The starting design is a 91-residue helical minibinder modelled against a hydrogenase maturation protease from a candidate-phylum bacterium. All structures here are computer models, and every effect on binding is a prediction drawn from them, not a measurement.

Target sequence: MKGKQVFVFGNPELPADSLPIRLLPSLRERFSDVSFLFLDPNEEWEPPDPLVVIDTVVGIRDVRIFEGIDVFTAAPTVSMHDFDALFNLRYLAKLGKLGRVIVIGVPPELSADAALPAVVSELEKILPD

Starting design: SSEDERRLIEALVRSYNESKDYIFGGRLNEELDIFFKINDQFKDEDLLRIIARAFQLAMRLHYEGLSDEEIMRIAIRRVRRSLRELRRRRQ

Predicted starting complex, target first:
């Protein structure tokens, strides 16, 4: 039985791209019925509809919601991990296997303490009870 | 077969050469349209996936600034390895 899923992008070895990963312990405690997953771009999977993604977005001041995957191409320099994940999403979109995508963008300059309440608030709006 | 391998490698090389310059304004949307147009001939989803993964690798390496010669050597090696793995799984 598939439960609620939220995907997290980021690279723990890059400080500027680590905020979504650093939020994970707190998010898992708060949303115990949600699977917070790290997408392996080389694995075959069927994305949920909607696909909810938490990712770092450069150029925003506060946590923001984006619709679709275009935010990834208009924003920061794509890292090696981000490239493969984004490629897989775009590949699935071209195959007609990707539905609605909701991206919770976090600015890299926020502390985890500052970002967490905002991300929790957006998840509560997006995720079904 | 060696004929299928040659077809896959030829398709990969065409896909890369026709797509690599479509990084336009920092956007990577058009290379997949080209990829699917060239590779519409492949009905076997496993074969298409093999080319797609090698193409993904090639485009990443292109973005990272490697030469065309190095990229094709690496990506073709990936196709050959993936084909060997697929053949073992199907036996």
């Amino acid at each position: 039985m598939k439960g609620k899923q939220v995907f997290v992008f980021g690279n723990p070895e890059l400080p500027a791209d680590s905020l979504p990963i650093r939020l994970l312990p707190s998010l898992r405690e708060r949303f115990s019925d949600v699977s917070f997953l790290f997408l392996d771009p080389n694995e075959e999977w069927e994305p949920p509809d909607p696909l909810v993604v938490i990712d770092t977005v450069v150029g925003i001041r506060d946590v923001r919601i984006f619709e679709g995957i275009d935010v990834f191409t208009a924003a920061p320099t794509v890292s090696m991990h981000d490239f493969d994940a984004l490629f897989n999403l775009r590949y699935l979109a071209k195959l007609g296997k990707l539905g609605r995508v909701i991206v919770i963008g976090v600015p890299p300059e926020l502390s985890a303490d500052a970002a967490l309440p905002a991300v929790v608030s957006e998840l509560e709006k997006i995720l079904p009870d | 077969s060696s004929e299928d391998e040659r077809r896959l490698i030829e398709a990969l090389v065409r896909s890369y050469n026709e797509s690599k310059d479509y990084i336009f304004g920092g956007r990577l949307n058009e290379e997949l349209d080209i990829f699917f147009k060239i590779n519409d001939q492949f009905k076997d989803e496993d074969l298409l996936r093999i080319i797609a993964r090698a193409f993904q690798l090639a485009m990443r390496l292109h973005y990272e600034g490697l030469s065309d010669e190095e990229i094709m050597r690496i990506a073709i090696r990936r196709v050959r390895r993936s084909l060997r793995e697929l053949r073992r799984r199907r036996q």

Binder helices 2 and 3 lie against a largely helical stretch of the target running from M80 to L95. Binder residues L28, L32, F36, A52, F55 and M59 cover the target's aromatic F83, F87 and Y91, while salt bridges reach its E44, D84, R90 and K94. Changes are always to the binder, and the residues they touch are the target's.

The first mutant is N29D+L32R+F35L+R60D. N29 hydrogen-bonds to R90, L32 rests against F87, R90 and K94, F35 grazes Y91, and R60 lies on F83 and forms a salt bridge with D84. Computed binding drops sharply, and no reliable pose emerges. Like charges facing each other, R32 near R90 and D60 near D84, may contribute.

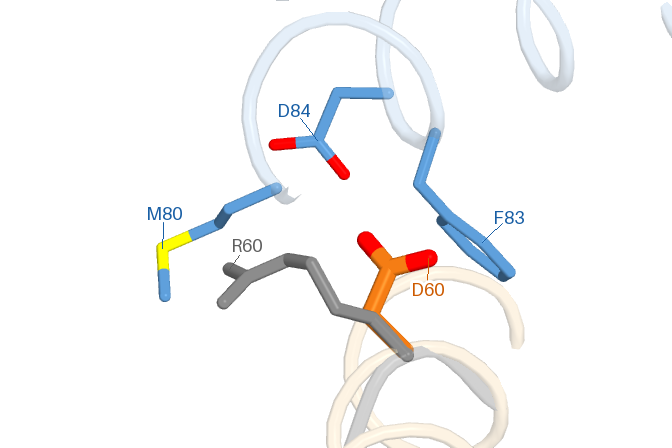
R60D overlaid on the earlier pose near M80, F83 and D84, with the old side chain gray, the new one orange and target residues blue. The close-ups each come from a single predicted structure, whose polar contacts are dashed; the text counts only contacts that most of the models share.

L28D replaces a helix 2 leucine that touches F83 and hydrogen-bonds to R90 through its backbone. Computed binding is essentially unchanged, so the starting design stays. The aspartate makes no lasting contact, suggesting that L28 contributes little in this pose.

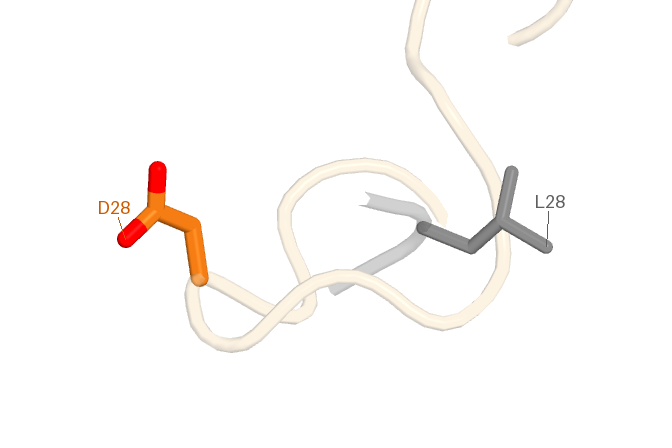
L28D, with the old binder overlaid on the new pose and no target residue near enough to draw.

In D33T+F36H+A52F+Q56N, the original D33 pairs with K94, F36 contacts Y91, K94 and L95, A52 sits against Y91, and Q56 hydrogen-bonds to D84 while lying on F87. Computed binding goes down steeply, and the placement is uncertain. Crowding at position 52 or the shorter reach of asparagine could be responsible, though neither is tested alone.

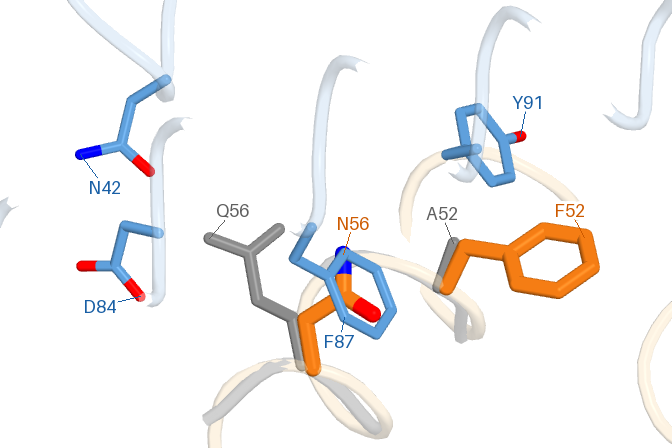
Q56N and A52F on the earlier pose, with target N42, D84, F87 and Y91.

L28M puts a flexible nonpolar side chain in place of the leucine on F83. Computed binding holds about level, and the change is not kept. Methionine retains only the backbone bond to R90, again implying that the F83 contact is dispensable here.

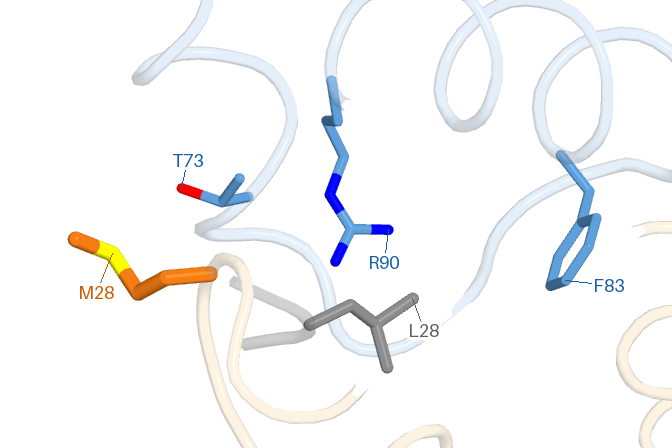
L28M with target T73, F83 and R90.

R27Q+L28W+F36Y+F55L alters a loop arginine with no steady contact, the leucine on F83, the ring against Y91, K94 and L95, and helix 3's F55, which rests on F87. Computed binding goes down. With no trustworthy pose, added bulk at 28 and 36 cannot be separated from the loss of a ring at 55.

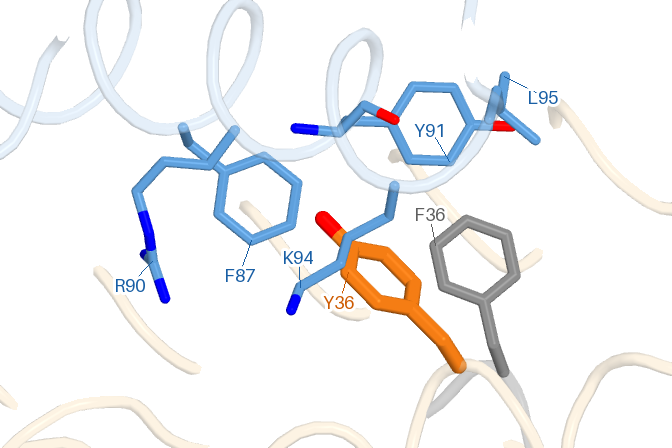
F36Y on the earlier pose, with target F87, R90, Y91, K94 and L95.

Q56W exchanges the glutamine that touches both D84 and F87 for tryptophan. The result is a fall in computed binding, with no settled pose. The rigid indole probably fits poorly where a slender amide can lie along a ring and still reach a carboxylate.

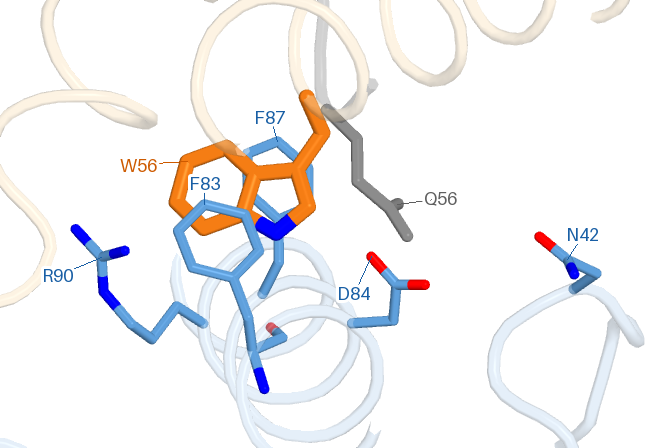
Q56W on the earlier pose, with target N42, F83, D84, F87 and R90.

R27T+L28T+Q56W+R60W changes the free loop arginine, the leucine on F83 and both partners of D84. Computed binding falls a long way, and the binder cannot be placed reliably. Q56W is costly by itself, and a second tryptophan a helical turn away may add crowding while removing a positive charge.

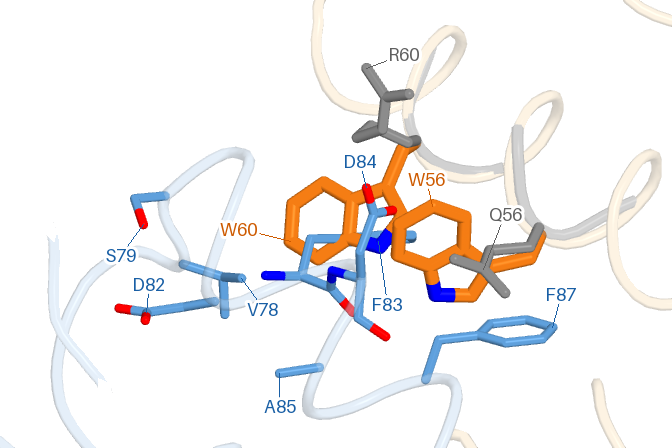
Q56W and R60W on the earlier pose, with target residues including F83, D84 and F87.

In G26S+R49K+F55L+Y63R, loop residue G26 brushes T73, R49 forms a salt bridge with E44, F55 lies on F87, and Y63 only skims T77 and V78. Computed binding declines, and the pose is doubtful. Lysine preserves the charge at 49, so the lost ring at 55 is a plausible suspect.

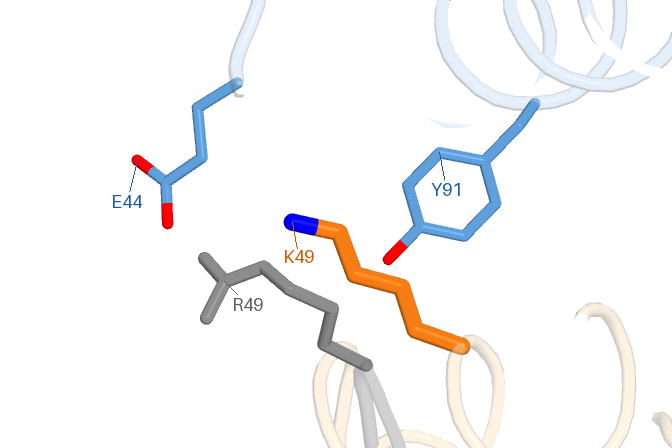
R49K with target E44 and Y91.

F55L alone replaces the phenylalanine against F87. Computed binding goes down, again without a dependable pose. Leucine is hydrophobic but lacks a broad, flat face, so ring-to-ring contact seems to matter. This change could account for the losses in both earlier mutants containing it.

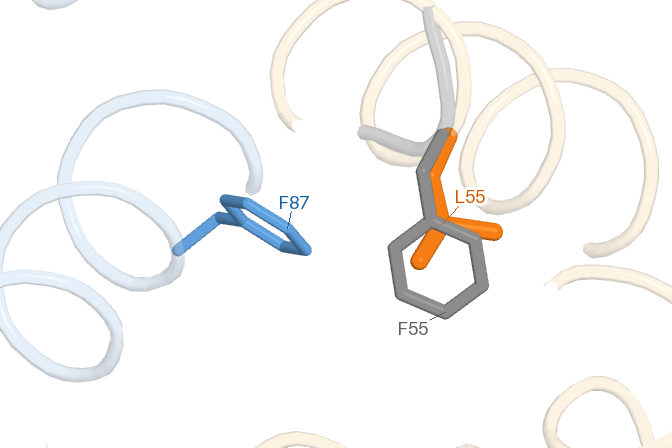
F55L on the earlier pose, with target F87.

E31N+F36I+R60Q+E64I replaces E31, which pairs with R90, F36 on Y91, K94 and L95, R60 on F83 and D84, and E64, which touches M80. The drop in computed binding is large, and no clear arrangement is found. Removing complementary charges and an aromatic ring together may strip away too much.

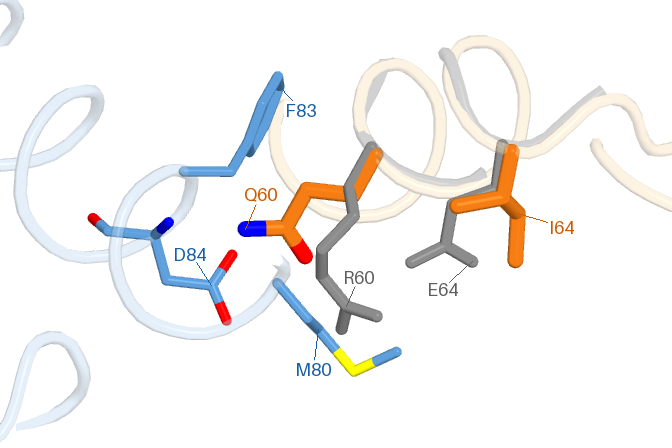
R60Q and E64I on the earlier pose, with target M80, F83 and D84.

L32Y+F36L+R53K+M59Q alters the helix 2 pair that spans F87 to L95, along with R53, which hydrogen-bonds to the P41 backbone, and M59, which covers F83. Computed binding slips, leaving the pose unresolved. Extra bulk at 32 or a polar amide against F83 might explain it.

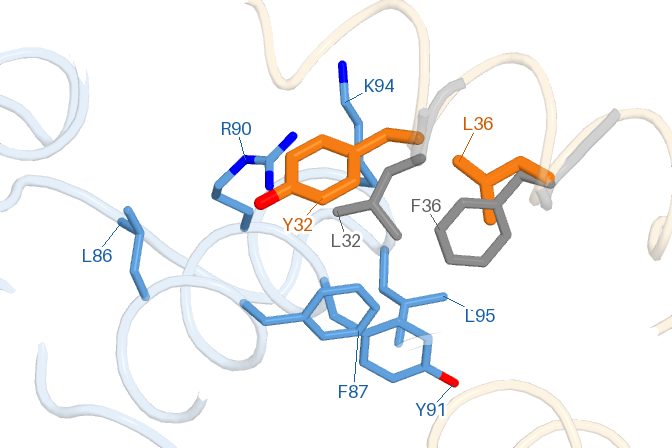
L32Y and F36L on the earlier pose, with target residues including F87, R90, Y91 and K94.

R60V substitutes a short, branched side chain for the arginine on F83 and D84. Down goes computed binding, and the model offers no firm placement. A long, positive side chain probably suits the neighbourhood of acidic D84, and valine is also a poor helix former.

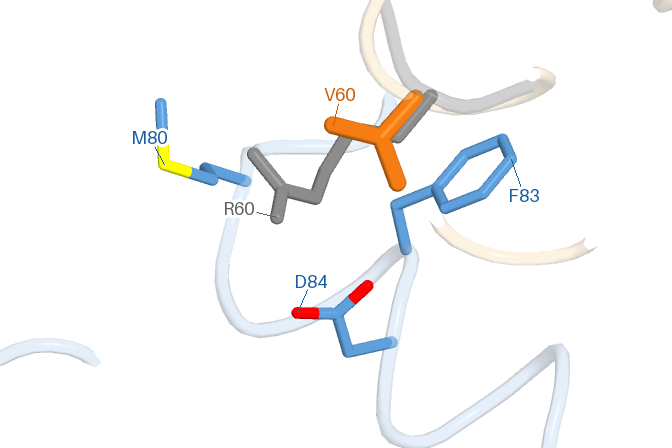
R60V on the earlier pose, with target M80, F83 and D84.

L32A trims the leucine that lies against F87, R90 and K94. Computed binding goes up, making this the best design so far. Alanine touches only R90, and the pose shifts: the binder's F24 reaches M80, N29 meets T73, and D33 switches its salt bridge from K94 to R90. The links from R49 to E44 and from R53 to P41 are lost. The smaller side chain likely lets helix 2 settle into a better fit.

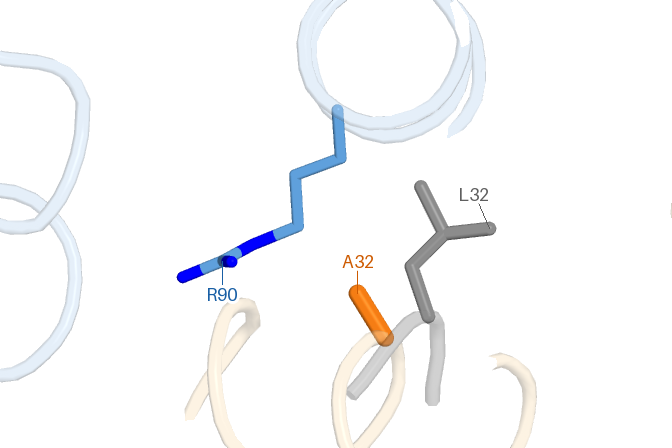
L32A with target R90, the old binder overlaid on the new pose.

N17R+G25E+N29Q+R60K is built on L32A. N17 and G25 in helix 1 have no steady target contact. N29 now hydrogen-bonds to R90 and the backbone of I69 and D70 and touches T73, while R60 contacts M80 and pairs with D84. Computed binding rises sharply, and these changes all join the best design so far.

Q29 hydrogen-bonds to R90 and the backbone of I69 and F72, and lies against D70 and L86. R17 and E25 remain off the interface, and K60 stays positive but only brushes M80, without the salt bridge. Elsewhere, the binder's L28 gains V78 and D82, E31 gains F83, and F24 leaves M80. Glutamine's longer reach may anchor helix 2 better, but no single change can be credited.

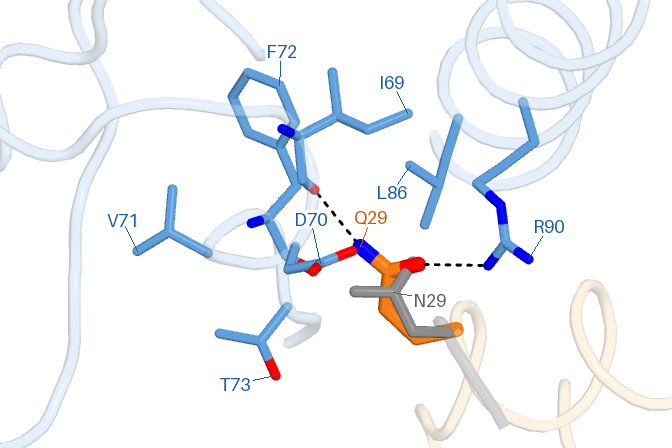
N29Q with target residues including I69, D70, F72, L86 and R90.

V13R+I23V+R53K+Y63D is made on that design. V13 has no lasting target contact, I23 touches F83, R53 now pairs with E43 and hydrogen-bonds to N88, and Y63 covers M80 while bonding to the V78 backbone. Computed binding goes down heavily, with no credible pose. Lysine offers fewer hydrogen-bonding groups than arginine, and aspartate can match neither tyrosine's reach nor its nonpolar surface.

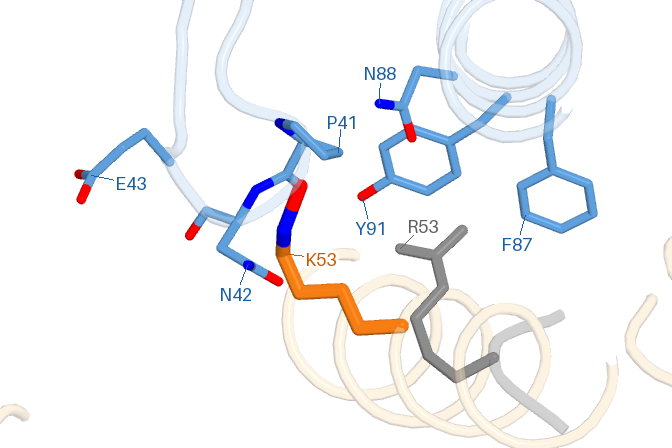
R53K with target residues including E43, F87, N88 and Y91.

I23V+I34Y+R53K+Y63D repeats the changes facing F83, E43 and M80, and adds one at I34, which has no steady target contact. Computed binding again falls far below the best design so far, and the pose is uncertain. The shared changes are the likely cause, although their individual roles remain unknown.

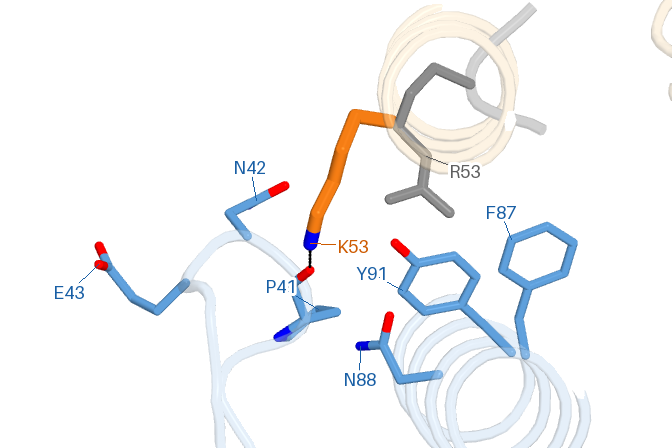
R53K with target P41, N42, E43, F87, N88 and Y91.

The best design overall carries N17R+G25E+N29Q+L32A+R60K. Its computed binding is far above that of the start, and its interface is modelled with confidence.

Final design: SSEDERRLIEALVRSYRESKDYIFEGRLQEEADIFFKINDQFKDEDLLRIIARAFQLAMKLHYEGLSDEEIMRIAIRRVRRSLRELRRRRQ

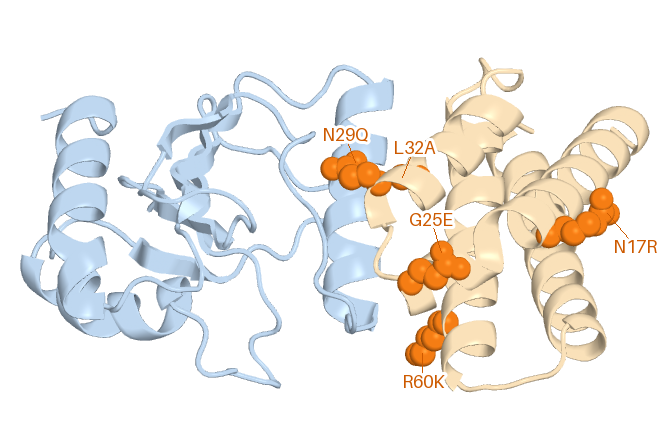
The whole final complex, with the target pale blue, the binder pale orange and side chains that differ from the start as orange spheres.

For this target, the predictions favor a hydrophobic face over F83, F87 and Y91, supplied by binder residues I23, L28, F35, F36, L48, A52, F55 and M59. Single changes give the clearest guidance: a small residue at 32, an aromatic ring at 55, and a slender polar side chain at 56, where glutamine bonds to the target's D84 and N88.

Around that core, the favored design uses Q29 to reach the target's I69 and F72 backbone and Y63 to cover its M80. Acidic D33 and D40 meet the target's R90 and K94, and basic R49 and R53 meet its E43. These preferences rest on modelled contacts and combined changes, so they are less certain. The predictions argue against leucine at 55, tryptophan at 56 and valine at 60, and more tentatively against bulk at 32, removing the positive charge at 60, and combining I23V, R53K and Y63D.